# Antibody Fv replacements against the antitoxin HicB

The starting design was an antibody Fv modelled against the antitoxin HicB from Sanguibacter, whose sequence here may cover only one domain. All structures and binding effects described below were computed, and none was measured in a laboratory. Residues are numbered sequentially along each chain.

Target: MTLYTADAVRDGRWWLLTVDGVGATQSRSLKDAPDAVRGLVSAMQDVDPSTVEVTIHPQIGTDLLEHVEAARESVVRAARLQADAAAQSRAAARELLSIGLTGKDIATILDVSPQRVSQLLAS

Starting design: VH: EVQLLESGGGLVRPGGSLRLSCAASEFAFDQRWMVWVRQAPGKGLEWVSAINEKGNNTYYADSVKSRFTISRDNSKNTLYLQMNSLRAEDTAVYYCARASLFSPHHLSLWGRGTLVTVSS VL: QSVLTQPPSVSAAPGQKVAVSCSGSSSNIGTNRVSWYQQLPGTAPKLLIYDNNKRPSGIPDRFSGSKSGTSATLGITGLQTGDEADYYCGTWDSSLNAGVFGGGTRLTVL

The Fv spanned a sheet and a helix of the target. On the sheet, heavy-chain Trp33 and Tyr59 and light-chain Trp92 covered target Leu3, while heavy-chain Asn52, Asn57 and Tyr59 hydrogen-bonded to target Glu53. On the helix, heavy-chain Arg32 and Arg98 paired with an acidic patch formed by target Glu69 and Glu73. Heavy-chain Phe102 lay between these surfaces, against target Pro58 and Leu65.

## 1. Heavy-chain p.Trp33Phe

Replacing Trp33 in CDR-H1 with phenylalanine gave a better predicted binder. Tryptophan had rested on target Leu3 and Glu53. Phenylalanine kept the Leu3 contact, and heavy-chain Pro104 and His105 now reached that leucine too. The smaller ring may have let CDR-H3 close around it, outweighing a lost hydrogen bond between light-chain Asp51 and target His57. This mutant became the working design.

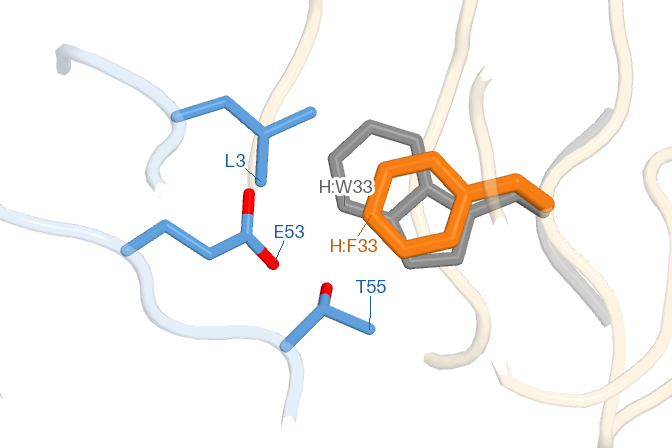
Heavy-chain p.Trp33Phe beside target Leu3, Glu53 and Thr55, with the old side chain gray, the new one orange and target residues blue. Throughout, dashed lines are the polar contacts of just the one model drawn; the discussion ignores those that don't recur across predictions.

## 2. Heavy-chain p.Asn52Gln and p.Phe102Tyr

The modelled interface deteriorated sharply with this pair, which was dropped. Asn52 in CDR-H2 had hydrogen-bonded to target Glu53, but the longer glutamine found no stable partner, and heavy-chain Tyr59 also lost its bond to Glu53. In CDR-H3, Tyr102 preserved the phenylalanine's packing on target His57, Pro58 and Leu65 and added a hydrogen bond to Arg72. Disruption around Glu53 seemed the likelier cause, although neither replacement was tested alone.

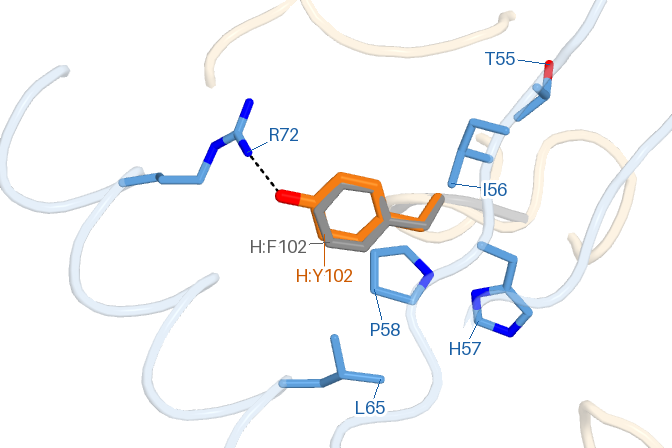
Heavy-chain p.Phe102Tyr with target His57, Pro58, Leu65 and Arg72 among the residues drawn.

## 3. Heavy-chain p.Phe27Arg and light-chain p.Ser57Asn

This mutant was a poorer predicted binder and was set aside. Arg27 in CDR-H1 lay against target Glu73 as phenylalanine had, without turning its charge into a salt bridge. In CDR-L2, Ser57 had hydrogen-bonded to target Glu66, whereas asparagine only touched it. Heavy-chain Glu26 also lost contact with target Arg77. Either replacement could have been responsible.

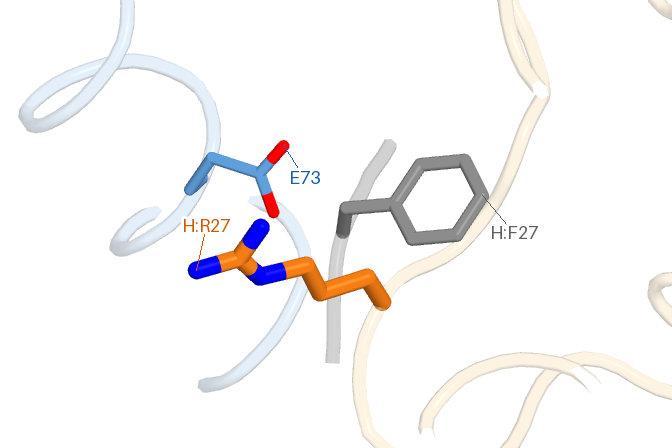
Heavy-chain p.Phe27Arg next to target Glu73.

## 4. Heavy-chain p.His105Lys and light-chain p.Arg33Lys

With lysine at both positions, the modelled interface improved. In CDR-H3, Lys105 stayed against target Leu3 but gave up the histidine's hydrogen bond to Thr5. In CDR-L1, Arg33 had engaged target Asp7 and His57, while Lys33 formed salt bridges with Asp7 and Asp20. Heavy-chain Ser103 took over the bond to target His57, and light-chain Tyr50 gained one to target Thr62. An amine shared between carboxylates plausibly helped, though credit could not be divided. Both replacements entered the working design.

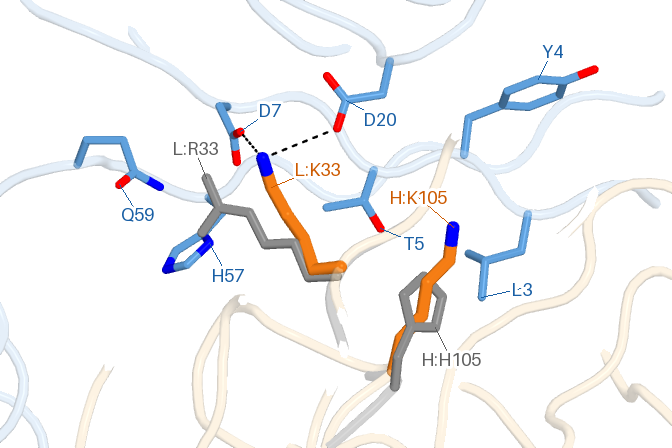
Light-chain p.Arg33Lys and heavy-chain p.His105Lys near target Leu3, Thr5, Asp7, Asp20 and His57.

## 5. Light-chain p.Thr31Val

Valine at this CDR-L1 position left predicted binding essentially unchanged. Both side chains, which are similar in shape, sat against target Gly21, suggesting that the threonine hydroxyl contributed little. A salt bridge between heavy-chain Glu26 and target Arg80 disappeared at no evident cost. The working design kept threonine.

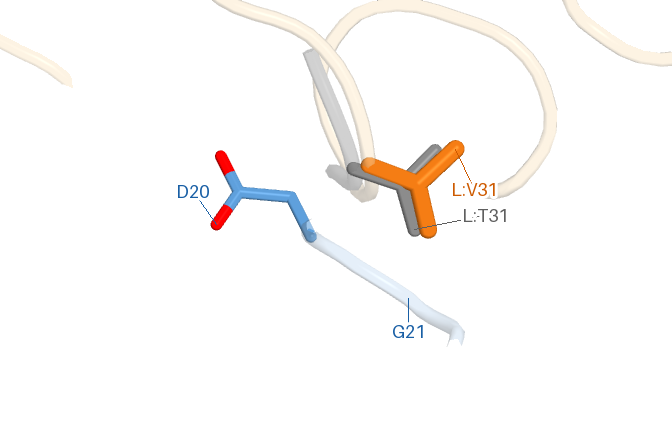
Light-chain p.Thr31Val beside target Asp20 and Gly21.

## 6. Heavy-chain p.Asn57Ile and light-chain p.Trp92Arg

These replacements produced a far poorer predicted binder and were discarded. Asn57 in CDR-H2 had touched target Met1 and hydrogen-bonded to Glu53, and Trp92 in CDR-L3 had covered Leu3. The mutant could not be placed reliably on the target, so its contacts were unknown. Isoleucine's side chain cannot hydrogen-bond, and arginine brings charge to a nonpolar contact, so either might have unsettled binding to the sheet.

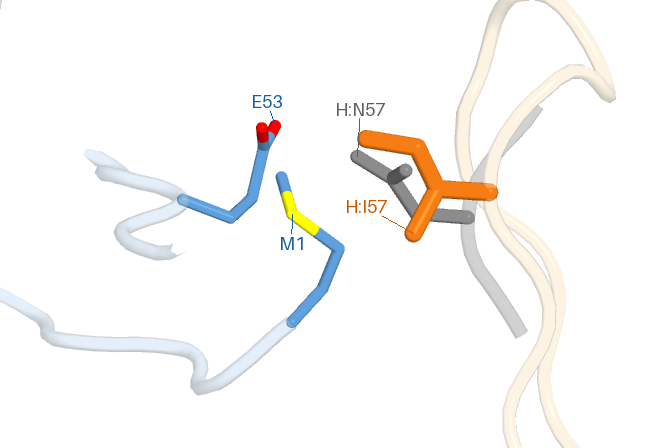
Heavy-chain p.Asn57Ile with target Met1 and Glu53.

## 7. Heavy-chain p.Phe27Tyr and p.Ser103Phe

The modelled interface deteriorated, and neither replacement was kept. Phe27 had only grazed target Glu73 and Val76, whereas tyrosine hydrogen-bonded to Glu73 and, through its backbone, to Arg80. In CDR-H3, Phe103 exchanged the serine's hydrogen bond to target His57 for packing on His57 and Leu65. Heavy-chain Glu26 and Gln31 lost contacts with target Arg80 and Arg72, respectively. The larger side chains may have shifted the loops, but the contacts offered no clear explanation.

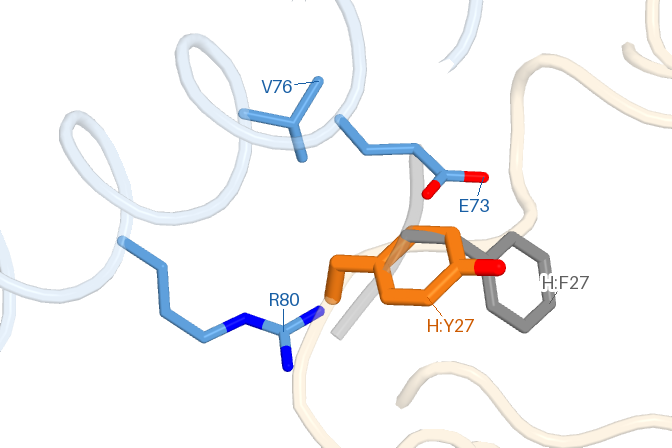
Heavy-chain p.Phe27Tyr alongside target Glu73, Val76 and Arg80.

## 8. Heavy-chain p.Arg98Tyr

Tyrosine at the base of CDR-H3 made the Fv a poorer predicted binder. Arg98 had formed salt bridges with target Glu69 and Glu73, while the neutral ring made no lasting contact. New hydrogen bonds elsewhere, including one from the heavy-chain Leu101 backbone to target Glu69, apparently did not compensate. This single replacement suggested that the acidic patch needed a positive partner here, and arginine stayed.

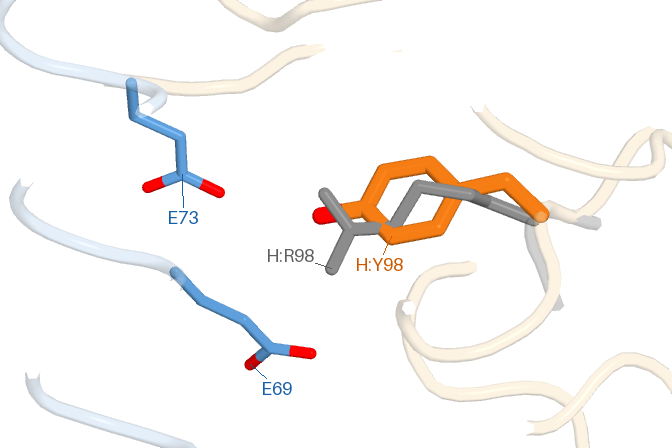
Heavy-chain p.Arg98Tyr facing target Glu69 and Glu73.

## 9. Heavy-chain p.Tyr59Leu and light-chain p.Thr31Met

A poorer predicted binder resulted, leaving the working design as it was. Tyr59 in CDR-H2 had stretched across target Met1, Thr2 and Leu3 and hydrogen-bonded to Glu53. Leucine, shorter and without a hydroxyl, reached only Leu3. Light-chain Met31 touched target Gly21 just as threonine had, so the tyrosine's removal was the more plausible cause.

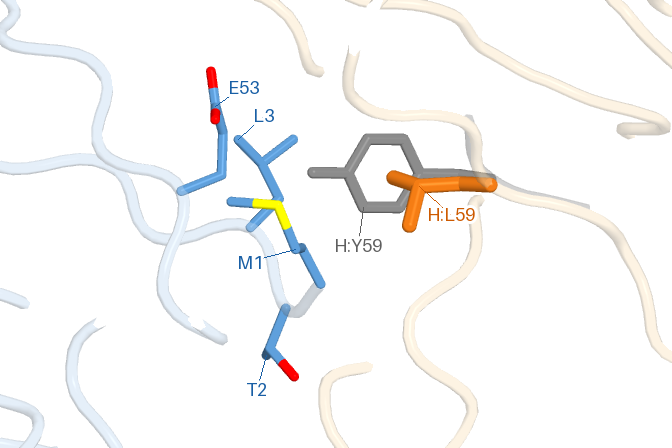
Heavy-chain p.Tyr59Leu near target Met1, Thr2, Leu3 and Glu53.

## 10. Heavy-chain p.Tyr59Arg and p.Ser103His

Here the modelled interface deteriorated severely, and the pair was abandoned. No dependable bound arrangement emerged. The replacements removed both the tyrosine ring from the target's N-terminal residues and the serine hydroxyl that bonded to target His57. Arginine might in principle have paired with target Glu53, but like leucine it lacked tyrosine's broad aromatic face. Crowding by histidine could also have contributed.

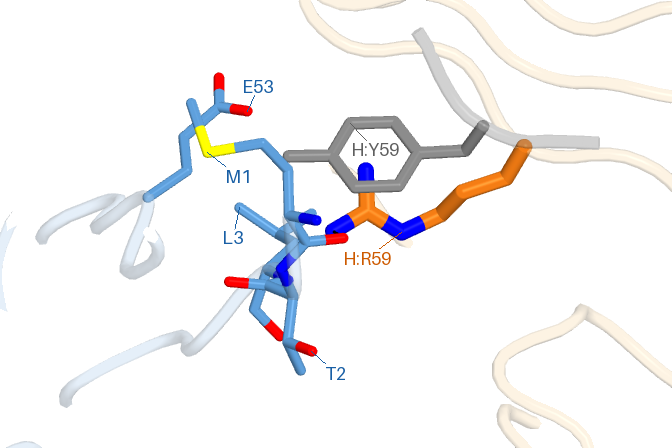
Heavy-chain p.Tyr59Arg with target Met1, Thr2, Leu3 and Glu53.

## 11. Heavy-chain p.Phe33Met and p.Lys105His

This combination was a poorer predicted binder and was not adopted. Phe33 had by now settled against both target Leu3 and Glu53, and methionine retained only Leu3. Restoring His105 recovered the hydrogen bond to target Thr5, but heavy-chain Tyr59 slipped off target Met1 and Thr2. A compact, rigid ring at heavy-chain position 33 may have supported its neighbours better than a flexible chain, although the loss of lysine could also have mattered.

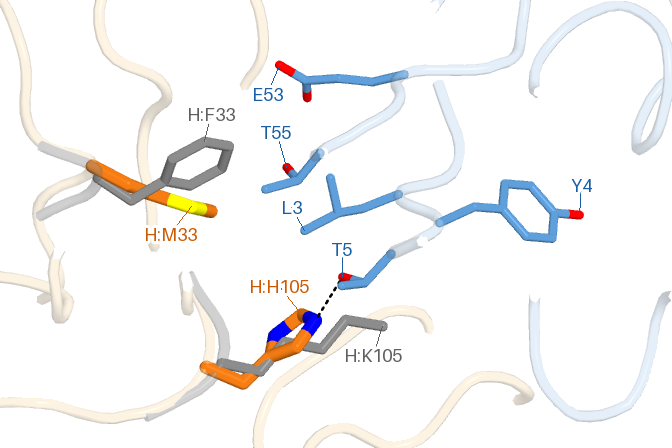
Heavy-chain p.Lys105His and p.Phe33Met around target Leu3, Thr5, Glu53 and Thr55.

## 12. Heavy-chain p.Ala99Pro and p.Leu107Phe

The modelled interface improved with these CDR-H3 replacements. Neither position made persistent target contact before or after. Elsewhere in the heavy chain, Val2 met target Glu73, Glu26 paired with target Arg77, and Leu101 reached target Val68, while Gln31 lost its packing on target Arg72. The effect was presumably indirect, with proline restricting the backbone or phenylalanine bracing the loop's base. Both were carried into the working design.

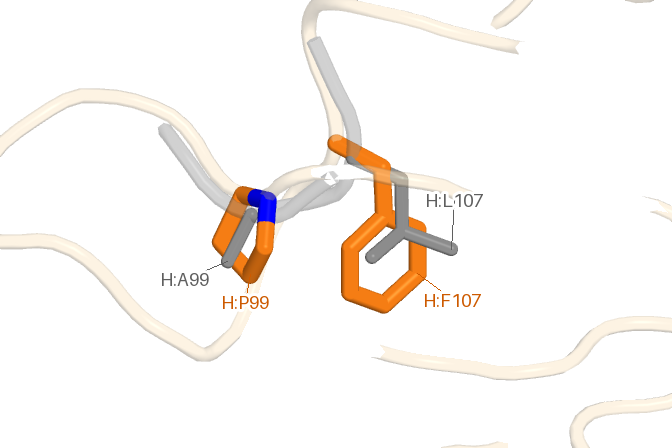
Heavy-chain p.Ala99Pro and p.Leu107Phe, with no target residue close enough to be drawn.

## 13. Heavy-chain p.Arg32Leu

Leucine at this CDR-H1 position yielded a poorer predicted binder. Arg32 had formed a salt bridge with target Glu69, and leucine made no stable contact. Heavy-chain Arg98 also lost its bridge to Glu69, and heavy-chain Ser103 its bond to target His57. Extra packing on target Thr55 and Leu65 appeared insufficient to offset the lost charge pairing, and Arg32 was retained.

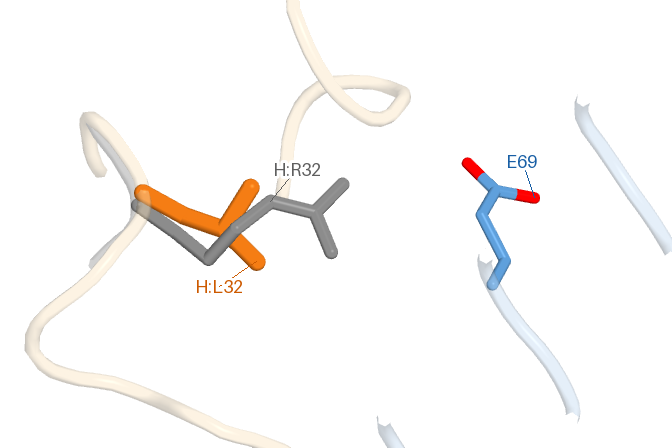
Heavy-chain p.Arg32Leu opposite target Glu69.

## 14. Heavy-chain p.Arg98Ser and light-chain p.Tyr50Ser

The double serine mutant was a much poorer predicted binder and was rejected. Ser98 lost the salt bridges to target Glu69 and Glu73, and framework Ser50 lost the tyrosine's packing and hydrogen bond at target Thr62. Heavy-chain Arg32 picked up target Glu73, without rescuing the design. The decline exceeded that with p.Arg98Tyr, hinting that Tyr50 also mattered, though serine might simply have been worse at heavy-chain position 98.

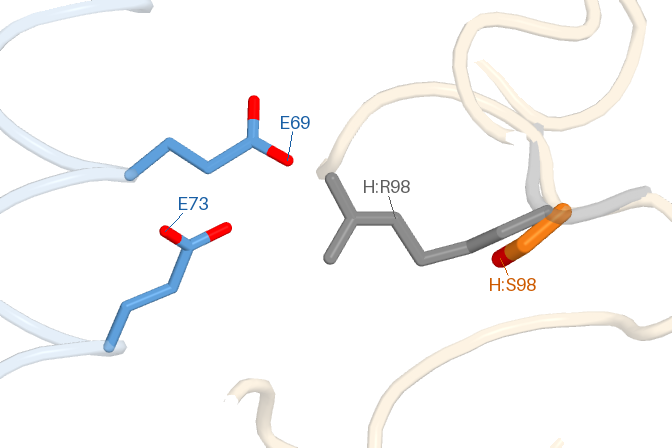
Heavy-chain p.Arg98Ser with target Glu69 and Glu73.

## The final design and what the target favors

The best design combined heavy-chain p.Trp33Phe, p.Ala99Pro, p.His105Lys and p.Leu107Phe with light-chain p.Arg33Lys. It was a far better predicted binder than the starting design, with a confidently modelled interface.

Final design: VH: EVQLLESGGGLVRPGGSLRLSCAASEFAFDQRFMVWVRQAPGKGLEWVSAINEKGNNTYYADSVKSRFTISRDNSKNTLYLQMNSLRAEDTAVYYCARPSLFSPKHFSLWGRGTLVTVSS VL: QSVLTQPPSVSAAPGQKVAVSCSGSSSNIGTNKVSWYQQLPGTAPKLLIYDNNKRPSGIPDRFSGSKSGTSATLGITGLQTGDEADYYCGTWDSSLNAGVFGGGTRLTVL

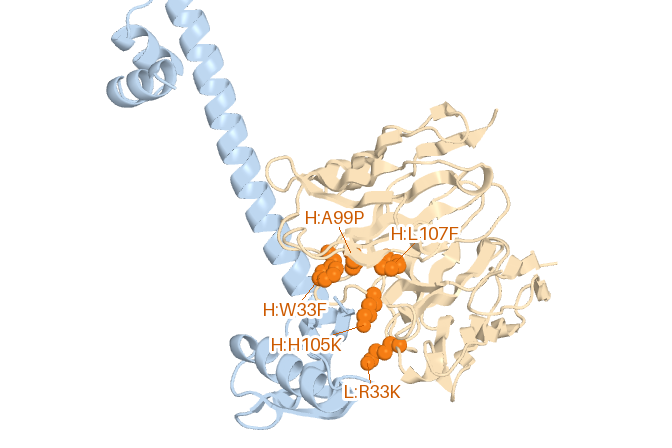
The final complex, with the target pale blue, the binder pale orange and side chains that differ from the start as orange spheres.

On the helix, the predictions favored arginines at heavy-chain positions 32 and 98, facing target Glu69 and Glu73. On the sheet, they favored aromatic cover for target Leu3, with phenylalanine over tryptophan at heavy-chain position 33. Paired replacements gave less certain support for heavy-chain Tyr59 and light-chain Trp92 beside it, and for short amides at heavy-chain positions 52 and 57 bonding to target Glu53.

Also favored, though never in isolation, were light-chain Lys33 between target Asp7 and Asp20, light-chain Tyr50 at target Thr62, and a CDR-H3 carrying Pro99, Lys105 and Phe107. The predictions argued against neutralizing the arginines facing the helix and, more tentatively, against disturbing the hydrogen bonds around target Glu53 or enlarging heavy-chain Ser103 beside target His57.